# Designing a minibinder for methylmalonyl-CoA mutase

A tyrosine on an exposed strand, flanked by helices, marks this site on bacterial methylmalonyl-CoA mutase. All structures and outcomes here are computed: a prediction, not an assay, settles each comparison.

Target, possibly one domain of the enzyme: METKRKPRILIGSIGLDGHELGALIVSRALQDAGMEVVYLGLNLTPDQVVETAIQEDVDIIGISSMSGIHLEALSDLLEDLKKSGAENISVIAGGIIPQEDLKGLEDLGVKGVFPSGSTTSEIINFINKNLLKNHQSA

Starting binder, 63 residues: PYRLSDALLRRIAERARERLRAMGFKVDGIEVRQEGDRVIVRLRLGEKTMAVIIPPQNWSRYL

The two are predicted to dock like this:
């Protein structure tokens, strides 16, 4: 019965790592582009992110990062999605992400990585393209 | 789960609105409720909406 709905994107940061200003700038750009935003802020645990993503029926989890421990946090997040049967929800990451971590994030299953300097348009375009693919798979 | 008073829920919602307004969001409506251990603030932005969902460890950031 559901007609095509707007993409719903969760935005937050796991642990003490996060830059609220950057996350809110991205959130505003997503909202302006017609997407629905669920903002969780900072200081989250992976299970809190997954629980909220399921409850709010989000399409994508966007994690903002400010440090180099993102691999462990994102690995835990992706494992929790798998355990919850919610692997249809894609994970993207942005912020201060060292270039040497890019391959590790891709290997973990992060669908898109947007380091410092990425434009909000790049993020929006990626989301639109990847939601079309994920929607067809669901 | 711990149930916050209506006064505290309204305070959390107002602080969330203040933060978004400081970022340039034009918030023209706000409602708040608690579901389990989460405070859910739904904001109206003209014809659009946004949710700010606040787990217990973050309540104090909005008080």
């Amino acid at each position: 019965m559901e007609t095509k709905r707007k993409p719903r994107i969760l935005i937050g940061s796991i642990g003490l790592d996060g830059h609220e200003l950057g996350a809110l700038i991205v959130s505003r750009a997503l909202q302006d582009a017609g997407m629905e935003v669920v903002y969780l802020g900072l200081n989250l645990t992976p299970d809190q992110v997954v629980e909220t993503a399921i409850q709010e029926d989000v399409d994508i989890i966007g994690i903002s990062s400010m440090s180099g421990i993102h691999l462990e946090a994102l690995s835990d997040l992706l494992e929790d999605l798998k355990k919850s049967g919610a692997e249809n929800i894609s994970v993207i990451a942005g912020g201060i992400i060292p270039q040497e971590d890019l391959k590790g994030l891709e290997d973990l299953g992060v669908k898109g990585v947007f380091p410092s300097g990425s434009t909000t348009s790049e993020i929006i375009n990626f989301i639109n393209k990847n939601l079309l693919k994920n929607h067809q798979s669901a | 789960p711990y149930r916050l008073s209506d006064a505290l829920l309204r305070r959390i919602a107002e602080r969330a609105r203040e933060r978004l307004r400081a970022m340039g969001f034009k918030v023209d409506g706000i409602e708040v409720r608690q579901e389990g251990d989460r405070v859910i603030v739904r904001l109206r932005l003209g014809e659009k909406t946004m949710a700010v969902i606040i787990p217990p460890q973050n309540w104090s950031r909005y008080l």

The binder's third strand pairs with the backbone of that tyrosine, target Y39, and of target V37. Its first helix meets target E20, L21, L24 and R28, while its second strand faces target E51, T52 and E56. Every substitution is made in the best binder so far, called the working design.

## 1. L20M and I53V

Would the L20M/I53V mutant be preferred over the starting binder for engaging the target?

Result: Yes, it is predicted to bind better and becomes the working design. In the first helix, M20 rests against target L24, which leucine only grazed. On the third strand, V53 keeps the backbone bond to target Y39 and contact with T52, but trades V38 and E56 for L40. Binder V52 loses contact with target Y39. Either substitution could supply the gain.

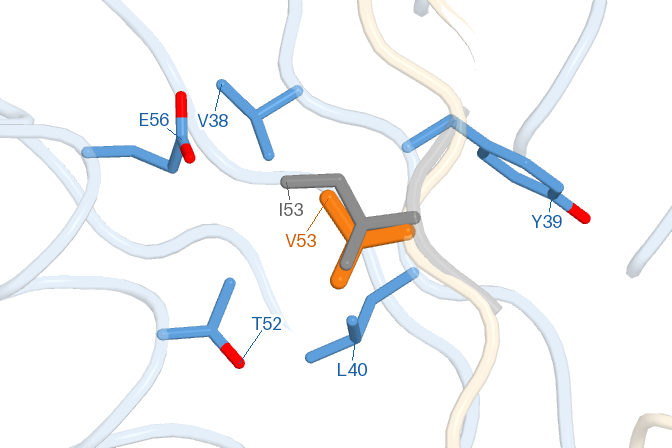
I53V beside target V38, Y39, L40, T52 and E56, with the old side chain gray, the new one orange and target residues blue. Only one of the repeated predictions is pictured each time, with dashes for its possible hydrogen bonds; the text follows the consensus of the predictions, so the two can differ.

## 2. G24W and P56Y

Does the G24W/P56Y mutant bind more tightly in the model than the working design?

Result: No, less tightly by prediction, so it is dropped. Loop residue W24 gains a backbone hydrogen bond to target R28, while Y56 in the second helix only skims target Q48, as proline did. These contacts do not explain the loss.

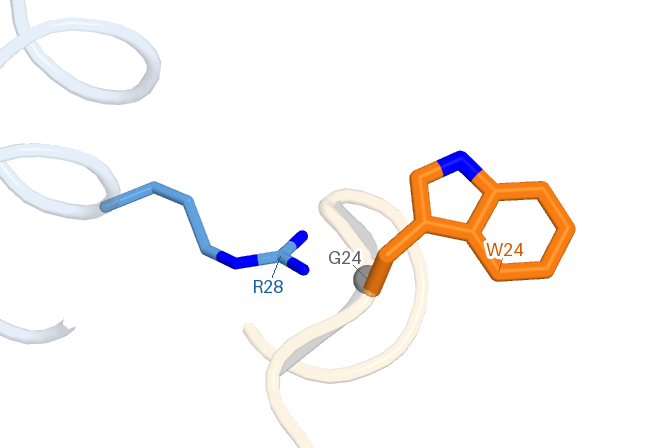
G24W beside target R28.

## 3. M23Y and K48H

Is M23Y/K48H a mutant I would regret ordering?

Result: Not really; predicted binding is about unchanged, and the working design stays. In the first helix, Y23 preserves methionine's contacts with target L21, L24 and R28. On the third strand, H48 exchanges a hydrogen bond to the backbone of target Q31 for one to K6, and touches G34.

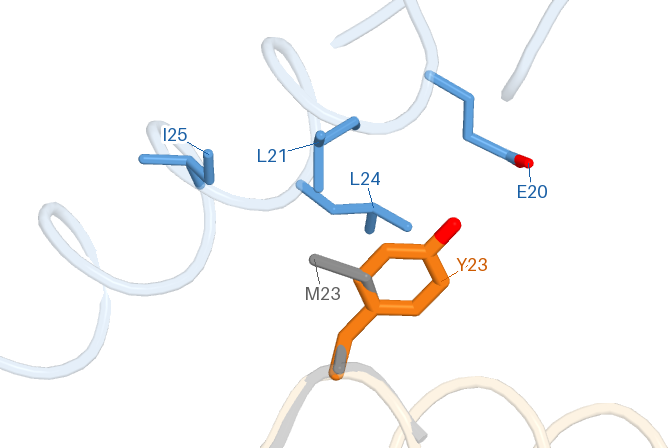
M23Y among target E20, L21, L24 and I25.

## 4. D28T

Would D28T be preferred over the working design?

Result: No; neither is predicted to bind better, so D28 stays. This first-strand position has no lasting target contact with either side chain.

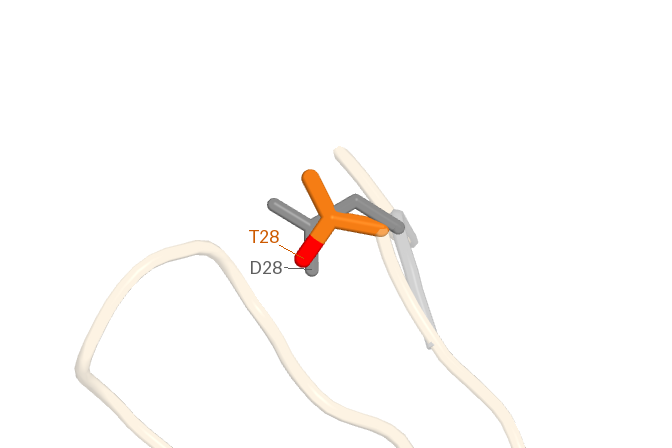
D28T, with no target residue near enough to draw.

## 5. R19Q and V53T

Is the R19Q/V53T mutant expected to bind more tightly?

Result: No, predicted binding is far weaker, and it is discarded. The model cannot place this mutant reliably. Glutamine removes the charge behind R19's salt bridge to target E20, and threonine puts a hydroxyl where V53 met target L40 and T52. Either could be costly.

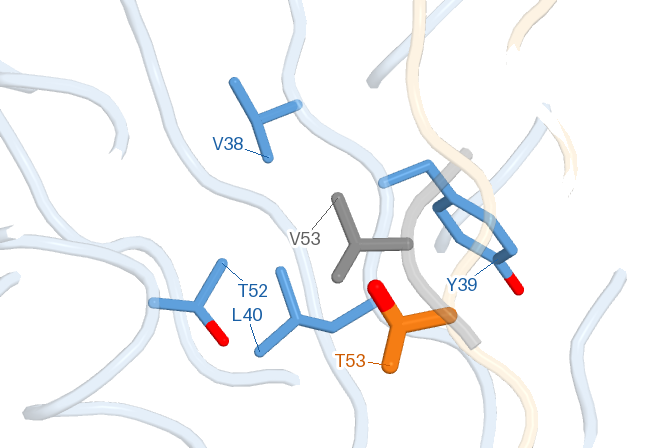
V53T near target V38, Y39, L40 and T52.

## 6. M20V

Would I regret ordering M20V?

Result: Probably; predicted binding gets much worse, so M20 stays. Valine loses the contact with target L24, and a new backbone hydrogen bond from binder G24 to target R28 does not compensate. The short, branched side chain probably lacks the necessary reach, and may also suit the helix less well.

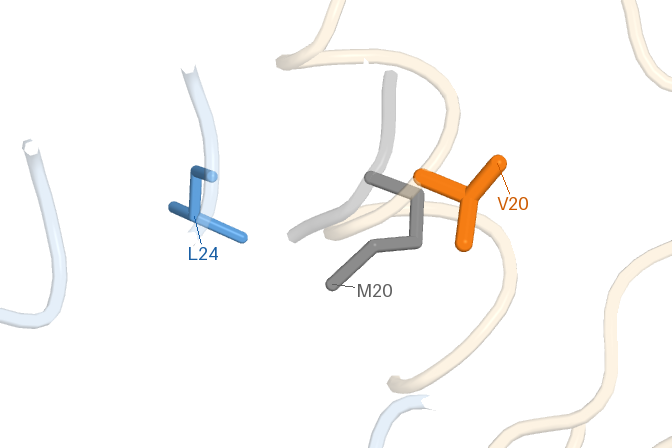
M20V opposite target L24.

## 7. F25Q and R42A

Would F25Q/R42A be favored over the working design?

Result: No, the working design is predicted to bind far better and is retained. The mutant has no dependable modelled position. It gives up both the loop ring that lay against target S27 and R28 and the second-strand arginine paired with target E56, so the blame cannot be assigned.

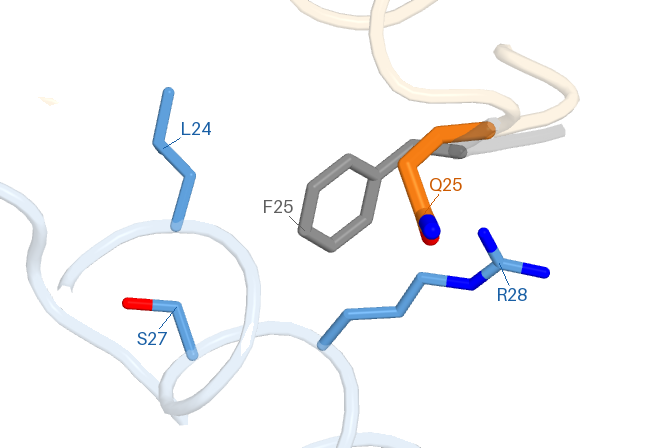
F25Q, laid onto the earlier design's pose, near target L24, S27 and R28.

## 8. F25M and A51T

Does the model have F25M/A51T binding more tightly?

Result: Yes, predicted binding is tighter, and both substitutions are carried forward. M25 keeps contact with target R28 but leaves S27. On the third strand, T51 retains alanine's backbone bonds to target V37 and Y39 and its contact with V38. Binder M20 now reaches target Y39, although binder R42 sits near the like-charged target R8. Threonine's preference for strands and methionine's flexibility may each help.

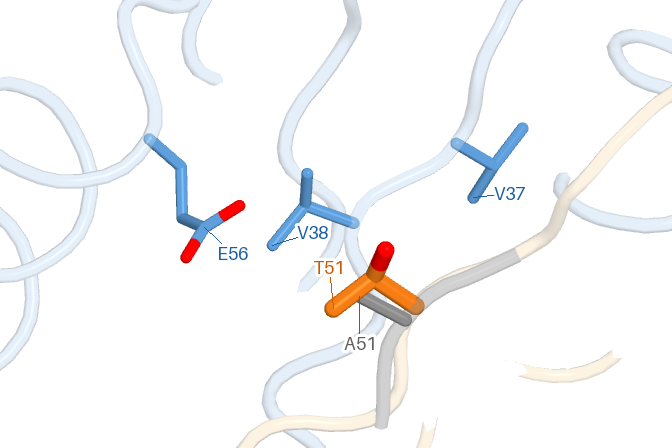
A51T beside target V37, V38 and E56.

## 9. M20F and P55T

Is M20F/P55T an order I would regret?

Result: Probably; computed binding falls sharply, and the pair is rejected. F20 still meets target L24 and Y39, and loop residue T55 settles against target Q48, which proline only brushed. Elsewhere, binder R38 loses its hydrogen bond to target T52, and binder M50 moves from target Y39 to S27. One or both substitutions may disturb the wider fit.

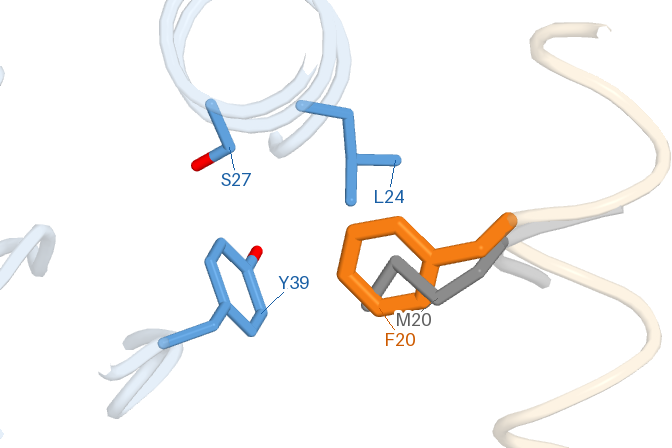
M20F near target L24, S27 and Y39.

## 10. L8E

Would L8E be preferred for engaging the target?

Result: No; predicted binding is about equal, so L8 remains. Neither residue makes steady target contact from this part of the first helix, which probably explains why the added charge matters little.

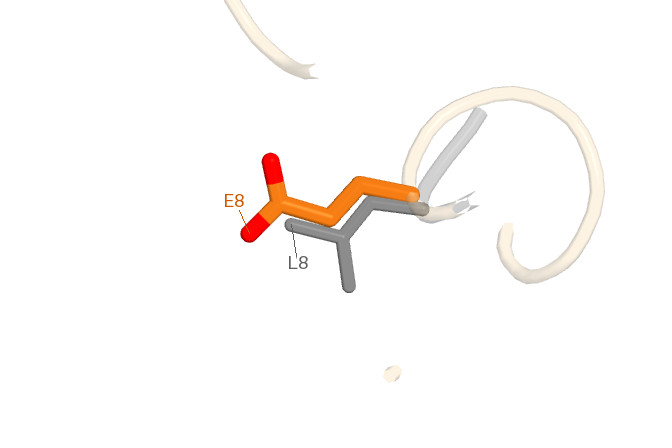
L8E, with no target residue within drawing distance.

## 11. M20W and M50L

Is M20W/M50L predicted to hold the target more tightly?

Result: No, about as tightly in the model, and it is not adopted. W20 adds target S27 to its contacts with L24 and Y39, but third-strand L50 loses target Y39 and hardly reaches V37. Binder M25 gains target Q31, while binder M23 loses target L21. Gains and losses may cancel.

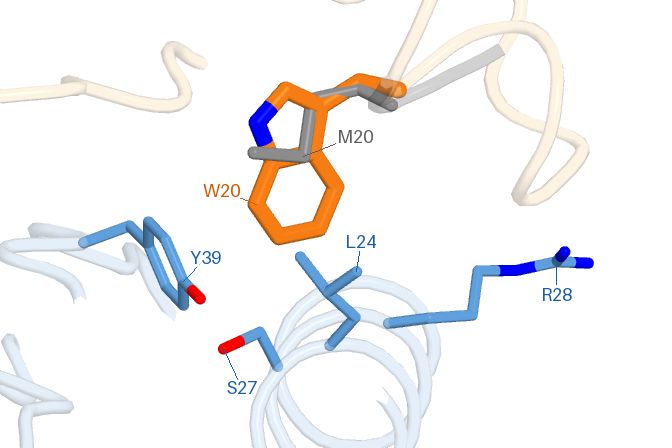
M20W among target L24, S27, R28 and Y39.

## 12. R38K and Y62R

Would ordering R38K/Y62R be cause for regret?

Result: Probably; predicted binding is far worse, so neither is kept. On the second strand, K38 preserves the salt bridge to target E51 but loses the hydrogen bond to T52. In the second helix, R62 loses tyrosine's faint contact with target E20 and Y39. Arginine's broader hydrogen-bonding group may matter at 38, but Y62R could also be responsible.

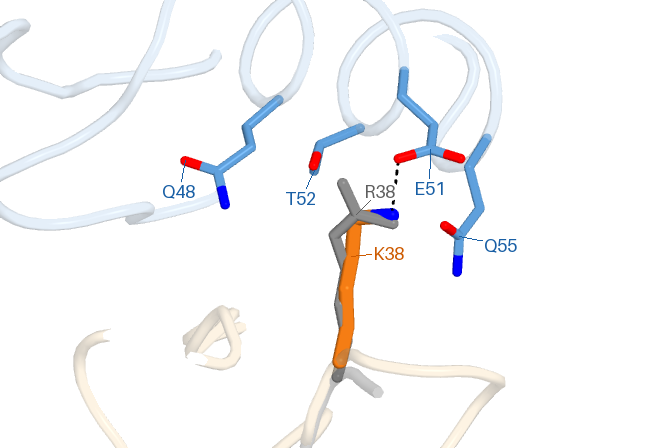
R38K facing target Q48, E51, T52 and Q55.

## 13. P55S and N58Q

Would P55S/N58Q be chosen over the working design?

Result: No, the working design is predicted to bind better and stays. S55 only brushes target L44 and Q48, losing proline's light touch on L40. In the second helix, Q58 bonds to the backbone of target L40 as well as L42. An added hydrogen bond does not guarantee a gain, and the cause of the loss is unclear.

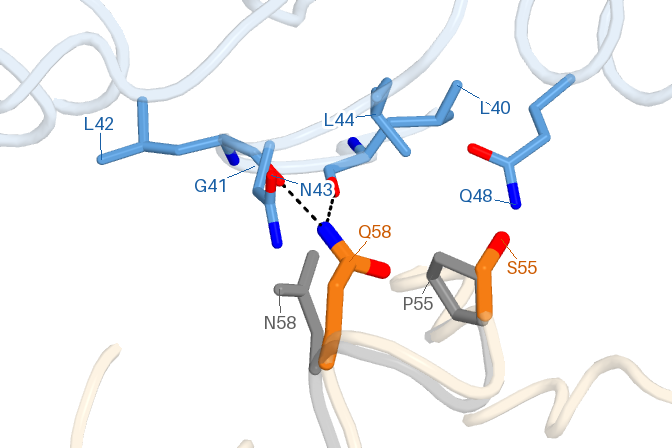
N58Q and P55S beside target L40 through L44 and Q48.

## 14. E47M

Does E47M tighten modelled binding?

Result: No, it is predicted to be about as tight, and E47 stays. A glancing contact between this loop position and target K6 becomes a backbone hydrogen bond, with no evident benefit.

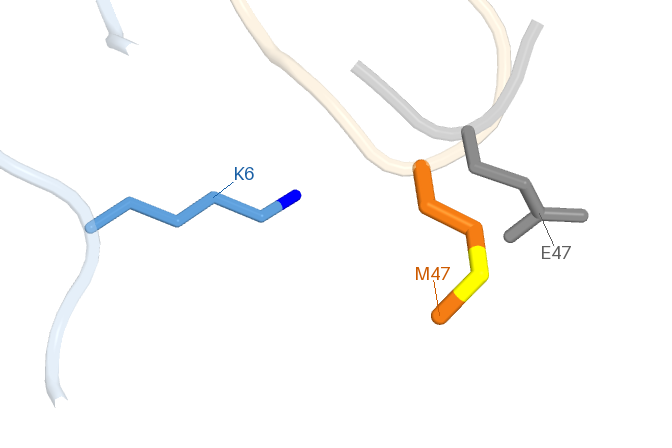
E47M next to target K6.

## 15. I40R

Is I40R something I would regret ordering?

Result: Not really; expected binding is about the same, and I40 remains. On the second strand, R40 forms a salt bridge with target E56, which isoleucine scarcely reached. Binder R42 loses that same bridge, and R40 takes its place near the positive target R8. One arginine seems simply to replace the other.

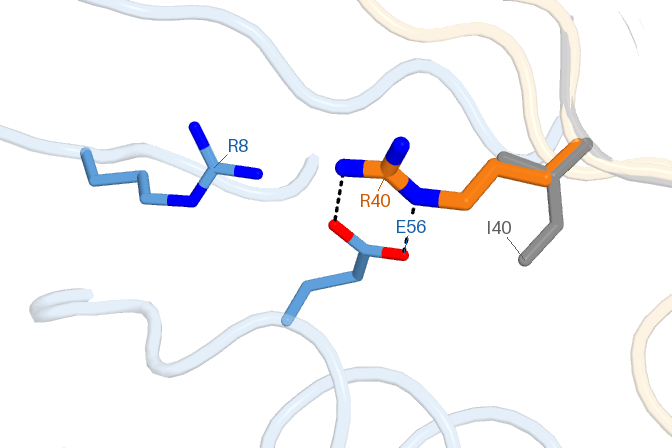
I40R with target R8 and E56.

## 16. M25F and V53I

Would M25F/V53I, which restores two starting residues, be preferred?

Result: No, the working design binds better by prediction and is kept. F25 meets target R28 as methionine does, while I53 adds target V38 and E56 to its contacts. More contact evidently need not mean a better fit. At least one of M25 and V53 appears to be useful here.

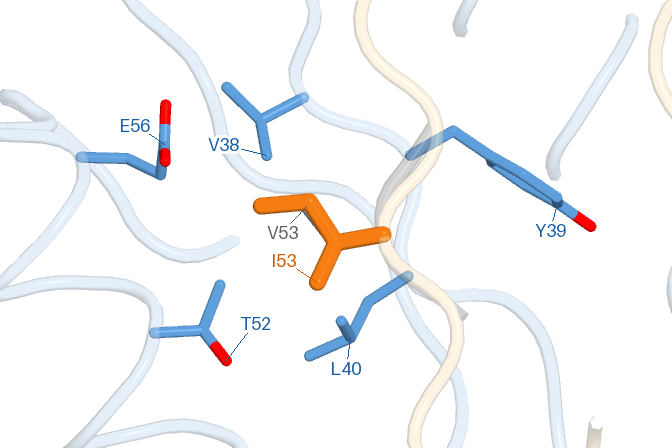
V53I beside target V38, Y39, L40, T52 and E56.

## 17. P55L

Is the P55L mutant computed to bind more tightly?

Result: Yes, predicted binding is tighter, and L55 joins the working design. Proline only skirted target L40, L44 and Q48, whereas leucine lies against Q48. This substitution alone earns the gain, plausibly by extending a nonpolar side chain from the loop to the target surface.

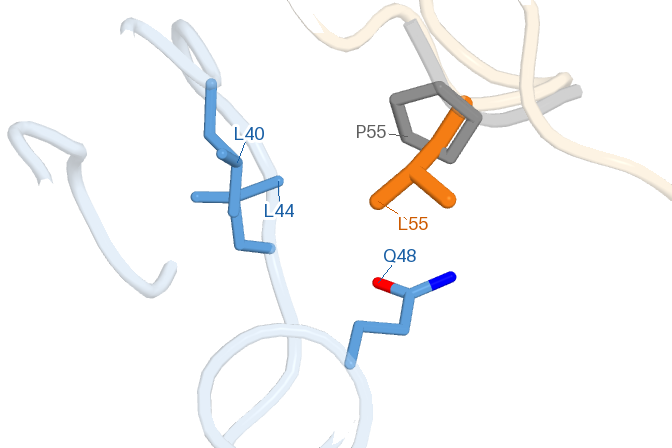
P55L near target L40, L44 and Q48.

## 18. R38L and Y62L

Would I be sorry to order R38L/Y62L?

Result: Probably; predicted binding is much worse, and the mutant is set aside. No trustworthy arrangement of the complex emerges. Leucine cannot reproduce R38's salt bridge to target E51 or its hydrogen bonds to T52 and the Q48 backbone. That suggests a cause, but as in mutant 12, binder Y62 changes too.

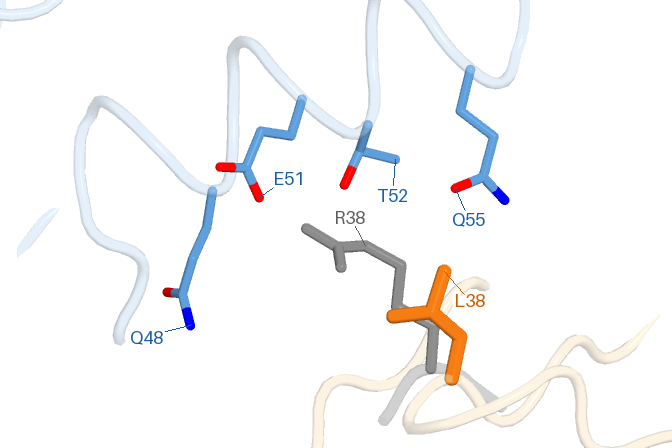
R38L opposite target Q48, E51, T52 and Q55.

## 19. E47D and L55V

Would E47D/L55V be preferred over the working design?

Result: No; neither is predicted to bind better, so nothing changes. D47 just grazes target K6, while V55 keeps target Q48 and adds L44. A smaller nonpolar side chain seems acceptable at 55, at least alongside D47.

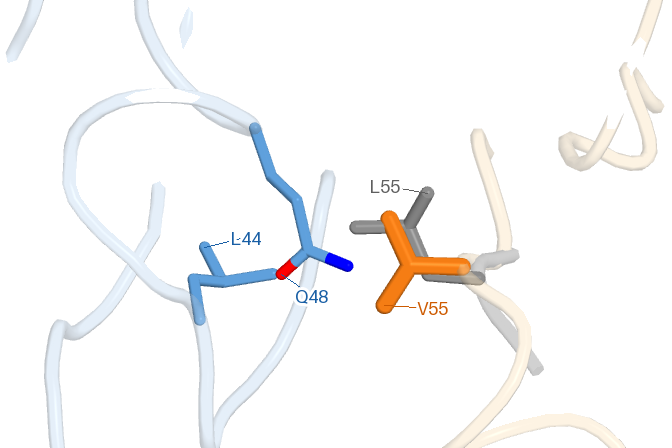
L55V beside target L44 and Q48.

## What this target wants

The best design is mutant 17, carrying L20M, F25M, A51T, I53V and P55L. It is predicted to bind far better than the starting binder.

Final sequence: PYRLSDALLRRIAERARERMRAMGMKVDGIEVRQEGDRVIVRLRLGEKTMTVVILPQNWSRYL

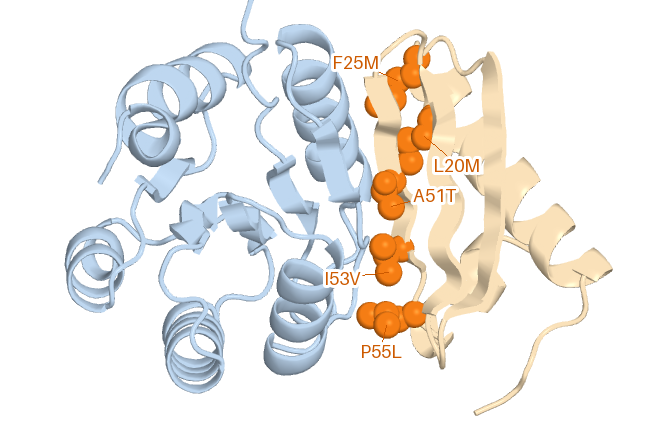
The final complex, with the target pale blue, the binder pale orange and side chains that differ from the start as orange spheres.

The predictions favor a binder strand paired with target V37 and Y39 through the backbone at positions 51 and 53. Threonine and valine serve there, and methionine at 25 covers target R28, though none is tested alone. Binder position 20 appears to need a long hydrophobic side chain reaching target L24 and Y39. Position 23 accepts methionine or, alongside K48H, tyrosine against target L21 and L24. Position 55 favors leucine against target Q48, with valine a plausible alternative.

Around this core, the favored design pairs binder R19, R38 and R42 with target E20, E51 and E56, respectively, and bonds binder N58 to the backbone of target L42. The predictions argue most directly against valine at 20. On evidence from paired substitutions only, they also discourage replacing those arginines or binder Y62, putting polar residues at 25, 53 or 55, and combining bulky aromatics at 24 and 56.